User: What is the target, and where does the binder sit on it?

Advisor: The target is a plasmid pRiA4b Orf3-like domain-containing protein from Gammaproteobacteria, possibly just one domain of it. The binder, a nanobody, sits across two acidic loops and their neighboring helices. All structures and outcomes here are computed, with binding predicted from a modelled interface and never measured.

User: These are the starting sequences, with residues numbered sequentially along each chain, not by an antibody scheme.

Target: MYTLFIQLEPLQIEPPVWRRIRVNSDCTLRKLHHFIQAAFGWHSCHLHEFQVGLNRYTPLDPEFADLQDDAQDDRRIKLTKAFKHVDRVRYTYDFGDSWQHVIALEAQEPSNVSGTWCEVLDGAGACPPEDVGGVPGYQDFLQVISQQGSEEAKEALAWAGGHFDPRLFDCRAANAAVQRICNNLWG

Nanobody: QVQLQESGGGLVQPGGSLRLSCAASGSISSLKQMGWYRQDPGKGRELVALINRYDITLYAGSVKGRFTISRDNAKNTVYLEMSSLKPEDTAVYYCNAKTPGPTRYAGDFWGQGTQVTVSS

Predicted starting complex, target first:
């Protein structure tokens, strides 16, 4: 079992957004992508990439196959190999929004559980809304919703699902989302 | 809404060069990304190049090293500089822009296209 600390960058995002997960170390990077998406609250609807040292791992999408000619298939590498020579991996989600993360290996423990398994241990900060426009778009969004009672704030909140609190992290909800990923064949 | 107008297409000999331009009706600095796609008759649109708001670029392997995407935020324009053109590059080239939320128009916007023909 690996304990991973996943930090959304840059740290100027206020409040900081991060998750700590415990995951079976024999899962693939593709499966880890789905666990990250579930733990943060995104919908896996954009391109993603892992960078492990000098190596890049992505879904090999036929549309982008030639753009990713120096990248490897993220289904063909397990966490044990990815963290063999490094204790940090980078993860980027959404080419346009460019949500960058650092994944730090905090602990390794003997596993007595076979198969796909993941749990969210802790976290902070709400996930920036899908398609909000990266860090600048998120900062604009937060400023708009802070204008209580304005029509712009009401429209932005409705777009984001009715309510948005940037400090809110619901660990039970994150674990429920992650458990659904444990039970599927993705990755 | 974003309106996009491509220009710079034309007829060129193999090995030649063209520069495509895509003028946007508003600021491009707030868009998630812009890009160029191309389409042969009877086929779907094929990605050629992307650029995001951080100036990170992606290229199709068939054009990597020959084509360059760039943008000028002051002119609200995205460019595709094409060199070493081949007959296989013959297509209608479309400009694309993706807008972020929080609007109902978060999605894709397309230009009308500009024809590029490479023939000997």
């Amino acid at each position: 079992m690996y304990t991973l600390f996943i930090q959304l960058e840059p740290l100027q995002i206020e409040p900081p957004v991060w998750r700590r997960i415990r995951v079976n170390s024999d899962c693939t990077l593709r499966k880890l992508h789905h666990f990250i998406q579930a733990a943060f609250g995104w919908h896996s609807c954009h391109l993603h990439e892992f960078q492990v040292g000098l190596n890049r791992y992505t879904p090999l999408d036929p549309e982008f196959a030639d753009l990713q000619d120096d990248a490897q298939d993220d289904r063909r590498i397990k966490l044990t190999k990815a963290f063999k020579h490094v204790d940090r991996v980078r993860y980027t989600y959404d080419f346009g929004d460019s949500w960058q993360h650092v994944i730090a290996l905090e602990a390794q423990e003997p596993s007595n559980v076979s198969g796909t398994w993941c749990e969210v241990l802790d976290g902070a900060g709400a996930c920036p809304p899908e398609d909000v426009g990266g860090v600048p778009g998120y900062q604009d969004f937060l400023q708009v919703i802070s204008q209580q009672g304005s029509e712009e704030a009401k429209e932005a909140l409705a777009w984001a699902g009715g309510h948005f609190d940037p400090r809110l992290f619901d660990c039970r909800a994150a674990n429920a989302a992650v458990q659904r990923i444990c039970n599927n064949l993705w990755g | 809404q974003v309106q996009l107008q491509e220009s710079g297409g034309g007829l060129v000999q193999p090995g030649g060069s063209l520069r495509l331009s895509c003028a946007a009706s508003g600021s491009i600095s707030s868009l998630k990304q812009m890009g160029w796609y191309r389409q042969d008759p009877g086929k779907g649109r094929e990605l050629v190049a992307l650029i995001n708001r951080y100036d990170i670029t992606l290229y199709a392997g068939s054009v990597k090293g020959r084509f360059t995407i760039s943008r000028d935020n002051a002119k609200n324009t995205v460019y595709l500089e094409m060199s070493s053109l081949k007959p296989e590059d013959t297509a209608v080239y479309y400009c694309n822009a993706k807008t972020p939320g929080p609007t109902r128009y978060a999605g894709d916007f397309w230009g009308q296209g500009t024809q590029v023909t490479v023939s000997s």

The first substitution is Gly101 to Pro in CDR3, where the glycine makes a backbone-to-backbone hydrogen bond with target Asp131. What happens?

Advisor: Computed binding goes down sharply. Proline rests against target Asp131, Val132 and Trp159, but the hydrogen bond is gone. Its ring removes the backbone NH and restricts the loop's shape, and either could be costly.

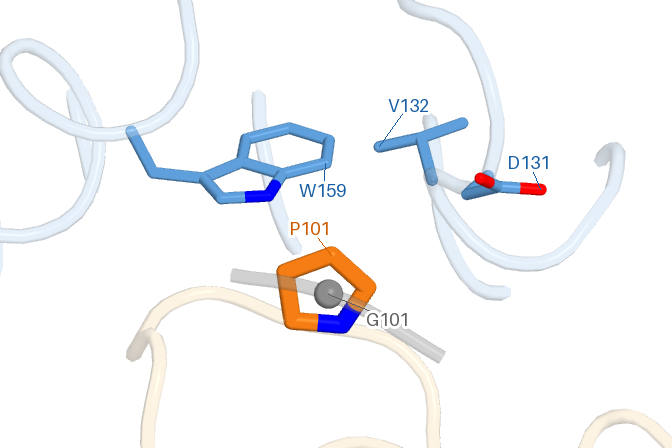
Gly101 to Pro beside target Asp131, Val132 and Trp159, with the old residue gray, the new one orange and the target's residues blue. In every panel, a dashed line is a polar contact in that particular model; only those that persist from model to model count as bonds in the text.

User: What about Asn52 to Thr in CDR2? The asparagine lies against target Phe95 and hydrogen-bonds to its backbone.

Advisor: This variant underperforms badly in silico. Threonine touches target Phe95 and Gly96 without making that bond, and nanobody Gln33, Leu50 and Arg53 each lose a contact. The asparagine's amide probably holds this region in register.

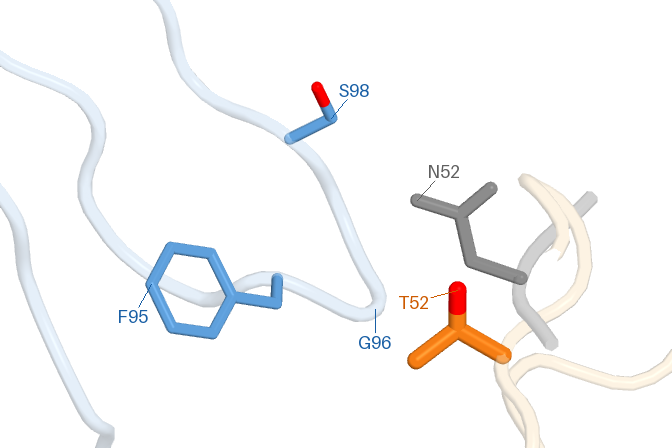
Asn52 to Thr, near target Phe95, Gly96 and Ser98.

User: Next come Leu58 to Val, Tyr59 to Phe and Pro100 to Lys together. In CDR2, Leu58 contacts target Leu67 and Phe95, while Tyr59 grazes Asp66 and Leu67. In CDR3, Pro100 brushes target residues 131 to 133.

Advisor: Predicted binding is greatly reduced, and the nanobody has no reliable placement from which to read contacts. No single substitution can be blamed. The starting sequence remains the working design.

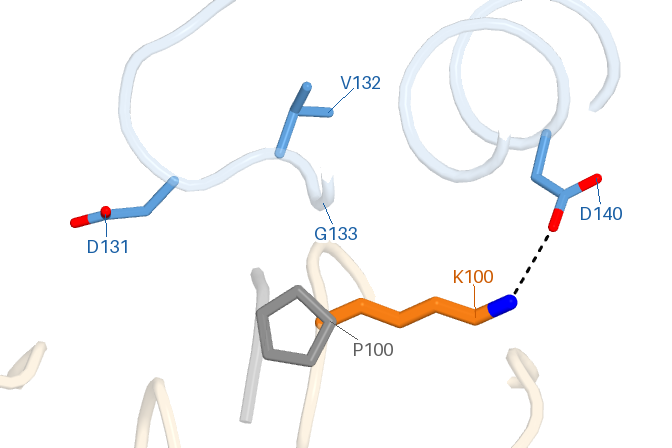
Pro100 to Lys, with target Asp131, Val132, Gly133 and Asp140.

User: How about Lys32 to Arg and Gln33 to Glu in CDR1, plus Pro102 to Phe in CDR3? Lys32 forms salt bridges with target Asp94, Asp97 and Asp131, Gln33 bonds to the backbone of Gly96, and Pro102 touches Ala156 and Trp159.

Advisor: Computed binding goes up, and all three enter the working design. Arg32 keeps the salt bridges, while Glu33 trades the hydrogen bond for contact with target Phe95. Phe102 extends proline's contacts to target Val132, Asp140 and Phe141. Nanobody Tyr54 also gains a hydrogen bond to the backbone of target Val135, and the Gly101 backbone gains one to Trp159. Filling a largely hydrophobic pocket with an aromatic ring plausibly helps, but this variant cannot divide the credit.

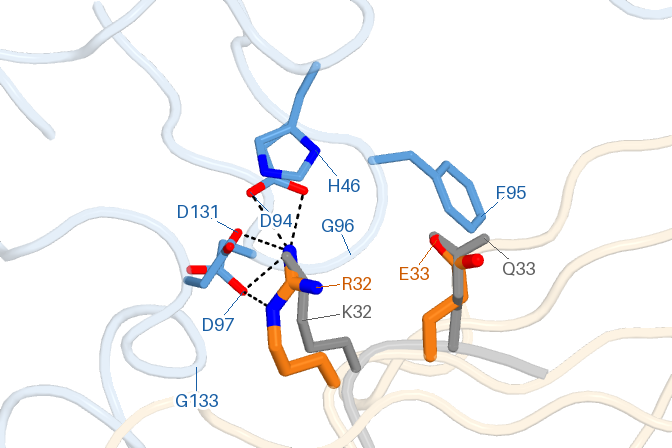
Lys32 to Arg and Gln33 to Glu, among target Asp94, Phe95, Gly96, Asp97 and Asp131.

User: And Ile56 to Glu in CDR2? In this design the isoleucine only skims target Phe95 and Ser98.

Advisor: Predicted binding is reduced. Glutamate hydrogen-bonds to target Ser98, but nanobody Arg53 loses its bond to the backbone of Gly133, which may outweigh the gain.

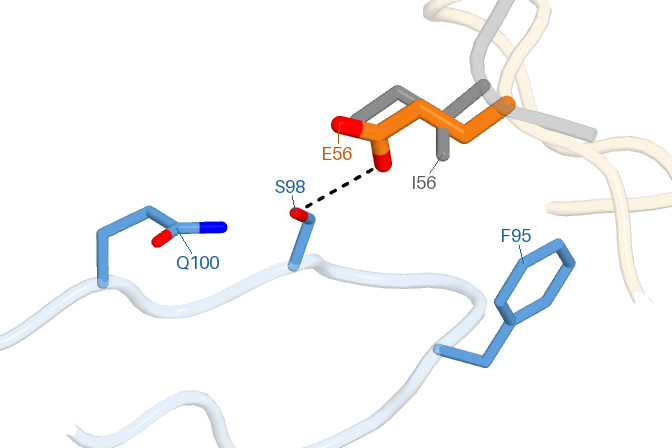
Ile56 to Glu, facing target Phe95, Ser98 and Gln100.

User: Leu31 in CDR1 has no lasting contact with the target. What does Leu31 to Phe do?

Advisor: It outperforms the working design in silico and is carried forward. Phenylalanine makes no stable contact either. Nanobody Pro100 now meets target Gly133, and Glu33 leaves Phe95. An indirect effect on loop shape is possible, but the contacts do not explain the gain.

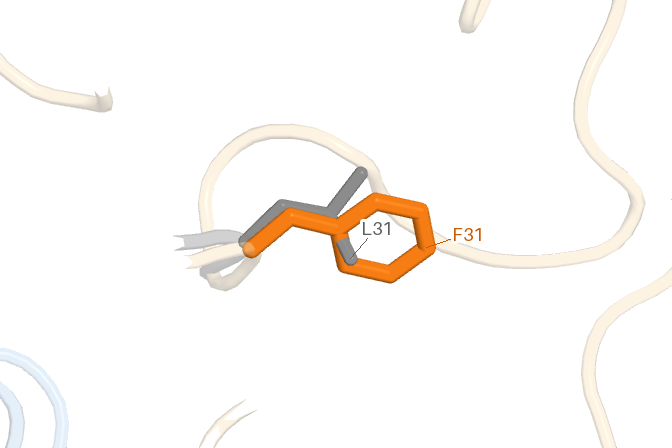
Leu31 to Phe, with no target residue near enough to show.

User: What of Leu58 to Thr, where the leucine lies against target Leu67 and Phe95?

Advisor: Computed binding goes down. Threonine hardly reaches target Leu67, and nanobody Leu50 and Asn52 stop packing against Phe95. Nanobody Arg53 exchanges its Gly133 bond for a salt bridge with Asp140. A short polar side chain seems a poor cover for this hydrophobic patch.

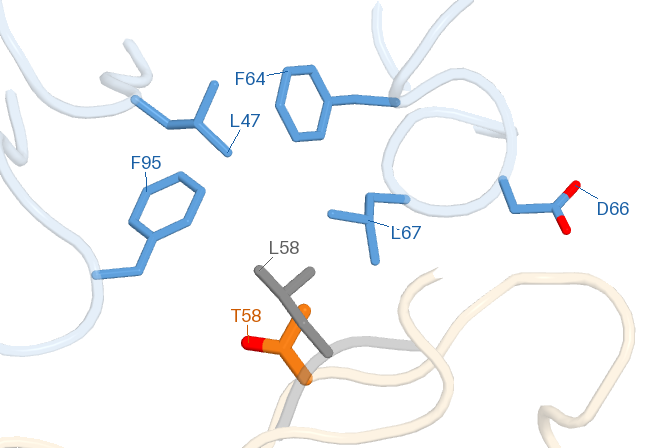
Leu58 to Thr, with target Phe64, Asp66, Leu67 and Phe95.

User: Suppose CDR2 takes Ile51 to Val, Asn52 to Ser and Ile56 to Val. Ile51 is at the fringe of target Phe95, Asn52 bonds to its backbone, and Ile56 now leans on it.

Advisor: The variant falls far behind in silico. Both valines keep similar contacts, but Ser52 lacks the hydrogen bond, and nanobody Tyr54 comes off target Pro136. The earlier threonine result makes position 52 the likeliest cause, though it is not isolated here.

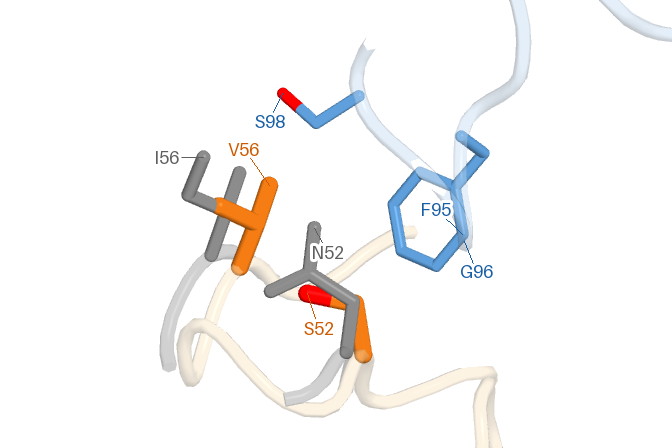
Asn52 to Ser and Ile56 to Val, around target Phe95, Gly96 and Ser98.

User: How does Gly101 to Ser fare? The glycine's backbone currently bonds to target Asp131 and Trp159.

Advisor: Predicted binding is much reduced. Serine keeps both bonds and adds contact with both residues, so lost bonds are not the explanation. The loop may need a conformation or a close approach that only glycine allows.

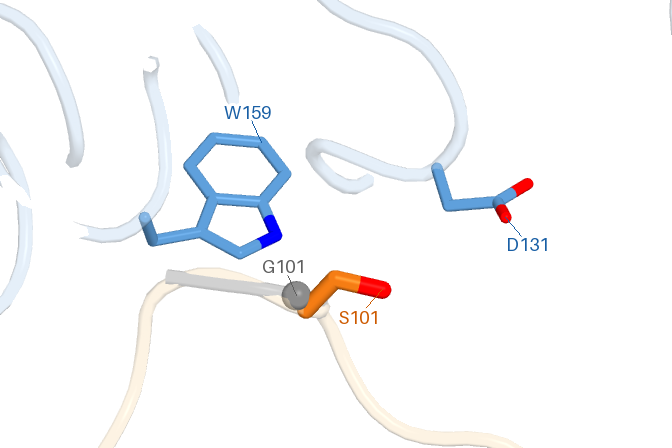
Gly101 to Ser, beside target Asp131 and Trp159.

User: Now consider Leu50 to Val, Arg53 to Lys and Tyr54 to Trp in CDR2. Leu50 touches target Phe95. Arg53 and Tyr54 both contact Pro136 and bond to the backbones of Gly133 and Val135 respectively, and Tyr54 also touches Ser98.

Advisor: Together they underperform in silico. Val50 still reaches target Phe95, and Lys53 keeps the Gly133 bond but leaves Pro136. Trp54 lies against Asp97, Ser98 and Pro136 without bonding to Val135. Either loss could contribute.

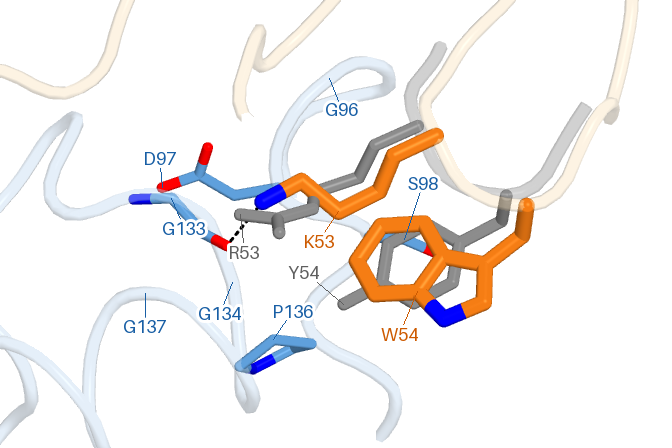
Tyr54 to Trp and Arg53 to Lys, near target Asp97, Ser98, Gly133 and Pro136.

User: What about Arg32 to Lys alone? The arginine pairs with target Asp94, Asp97 and Asp131 and touches Gly133.

Advisor: Computed binding goes down, so arginine stays. Lysine makes the same salt bridges, suggesting that charge is only part of the story. Arginine's broad guanidinium group probably spans the clustered carboxylates better.

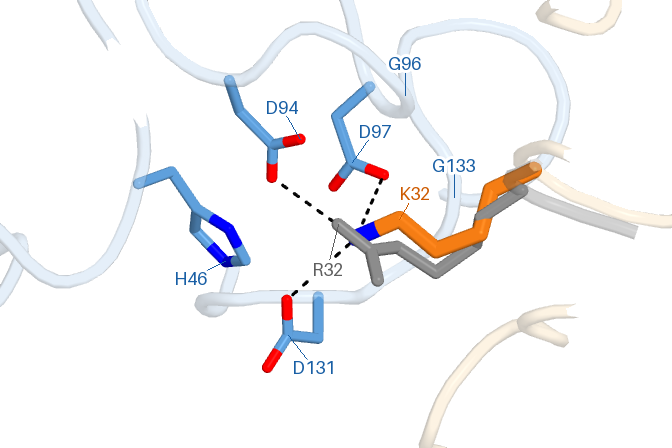
Arg32 to Lys, among target Asp94, Asp97, Asp131 and Gly133.

User: And Gly101 to Arg, at the backbone that bonds to target Asp131 and Trp159?

Advisor: Predicted binding drops steeply. Both bonds survive, and arginine even adds a salt bridge with target Asp131. As with serine and proline, extra contacts apparently cannot make up for glycine's small size or backbone freedom.

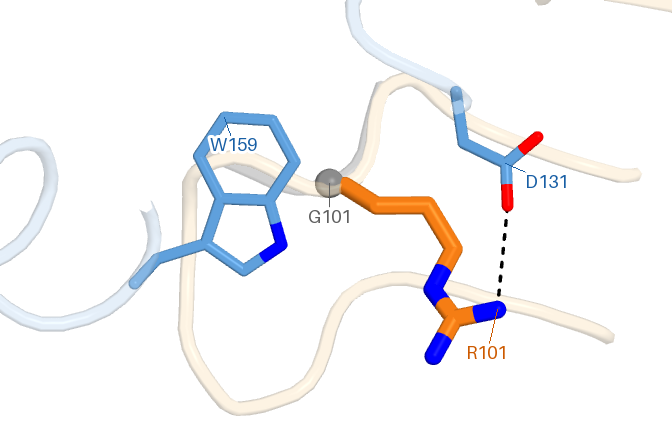
Gly101 to Arg, next to target Asp131 and Trp159.

User: Another variant combines Arg32 to Tyr, Tyr59 to Trp and Gly101 to Asn. Arg32 holds the target's aspartate cluster, Tyr59 grazes Asp66, and Gly101 bonds to Asp131 and Trp159.

Advisor: It underperforms by a wide margin in silico, with no dependable binding arrangement. Losing the positive charge and losing the glycine are both plausible causes, but their effects cannot be separated.

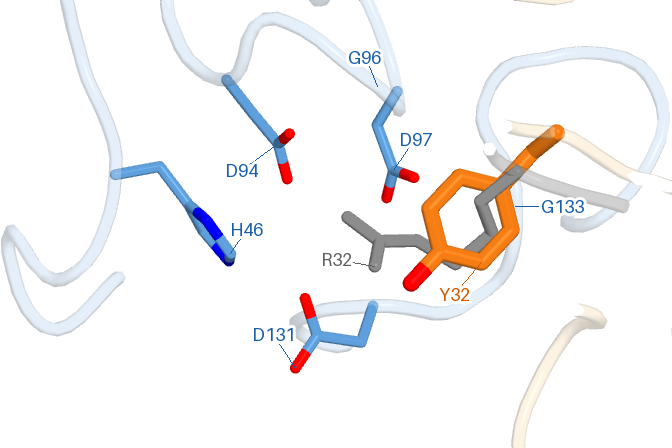
Arg32 to Tyr, with target Asp94, Asp97 and Asp131.

User: What does Ile56 to Glu do in the working design that carries Phe31? Here the isoleucine rests on target Phe95.

Advisor: Predicted binding is improved, and Glu56 joins the working design. It again hydrogen-bonds to target Ser98, but this time nanobody Arg53 keeps its bond to Gly133, which may explain the reversal. The two backgrounds differ only at position 31, so the benefit appears to depend on context and deserves caution.

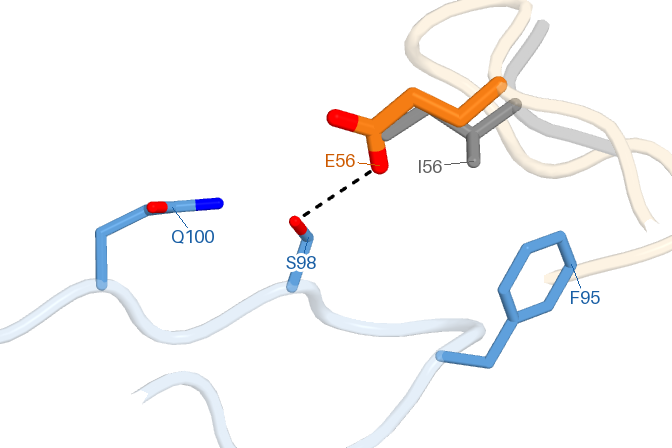
Ile56 to Glu in the Phe31 background, near target Phe95, Ser98 and Gln100.

User: How about Phe102 to Tyr? The ring sits among target Val132, Gly137, Asp140, Phe141, Ala156 and Trp159.

Advisor: Predicted binding is essentially unchanged, and phenylalanine stays. Tyrosine keeps those contacts and adds hydrogen bonds to target Asp140 and the Gly137 backbone. These may only repay the cost of taking its hydroxyl out of water.

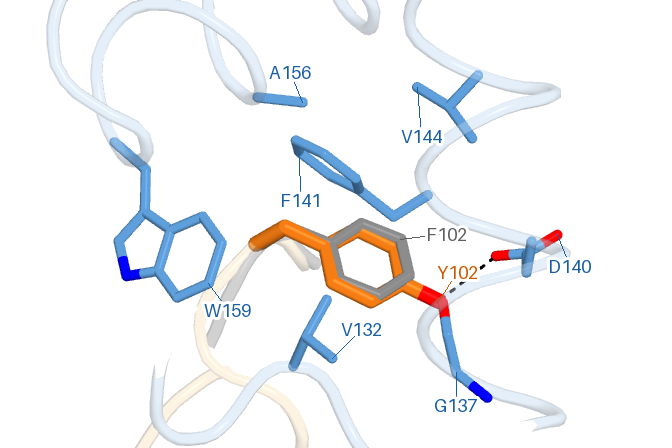
Phe102 to Tyr, surrounded by target Val132, Gly137, Asp140, Phe141, Ala156 and Trp159.

User: And Asn52 to Asp? The asparagine bonds to the backbone of target Phe95 and contacts Phe95 and Gly96.

Advisor: Computed binding goes down heavily, and no trustworthy placement emerges. Aspartate has nearly the same shape but cannot donate a side-chain hydrogen bond, and it brings negative charge to an acidic loop. Together with the threonine and serine variants, this suggests a need for the amide.

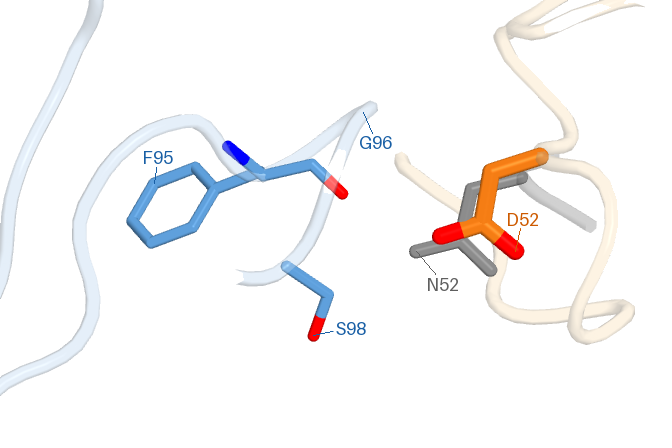
Asn52 to Asp, by target Phe95, Gly96 and Ser98.

User: Which design is best overall, and what does this target want?

Advisor: The best carries Leu31 to Phe, Lys32 to Arg, Gln33 to Glu, Ile56 to Glu and Pro102 to Phe. Its predicted binding is greatly improved over the start, and its interface is modelled with confidence.

Final nanobody: QVQLQESGGGLVQPGGSLRLSCAASGSISSFREMGWYRQDPGKGRELVALINRYDETLYAGSVKGRFTISRDNAKNTVYLEMSSLKPEDTAVYYCNAKTPGFTRYAGDFWGQGTQVTVSS

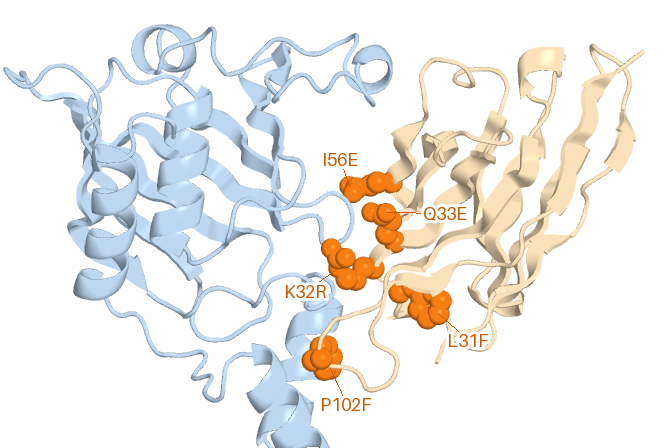
The whole final complex, with the target pale blue, the nanobody pale orange and side chains that differ from the start as orange spheres.

Advisor: The predictions favor arginine at nanobody position 32 for the target's Asp94, Asp97 and Asp131, asparagine at 52 for the Phe95 backbone, and glycine at 101 against Asp131 and Trp159. They favor leucine at 58 over target Leu67 and Phe95, and accept phenylalanine or tyrosine at 102 in the pocket by Phe141 and Trp159. Leu50, Arg53 and Tyr54 support the modelled interface, though they are only varied together. Phe31 helps without steady contact, and Glu56 helps only in its company.

The changes to avoid are replacing Gly101 or Asn52, weakening the hold on the aspartate cluster, and putting a small polar residue at 58. An added hydrogen bond or salt bridge does not by itself mean better predicted binding.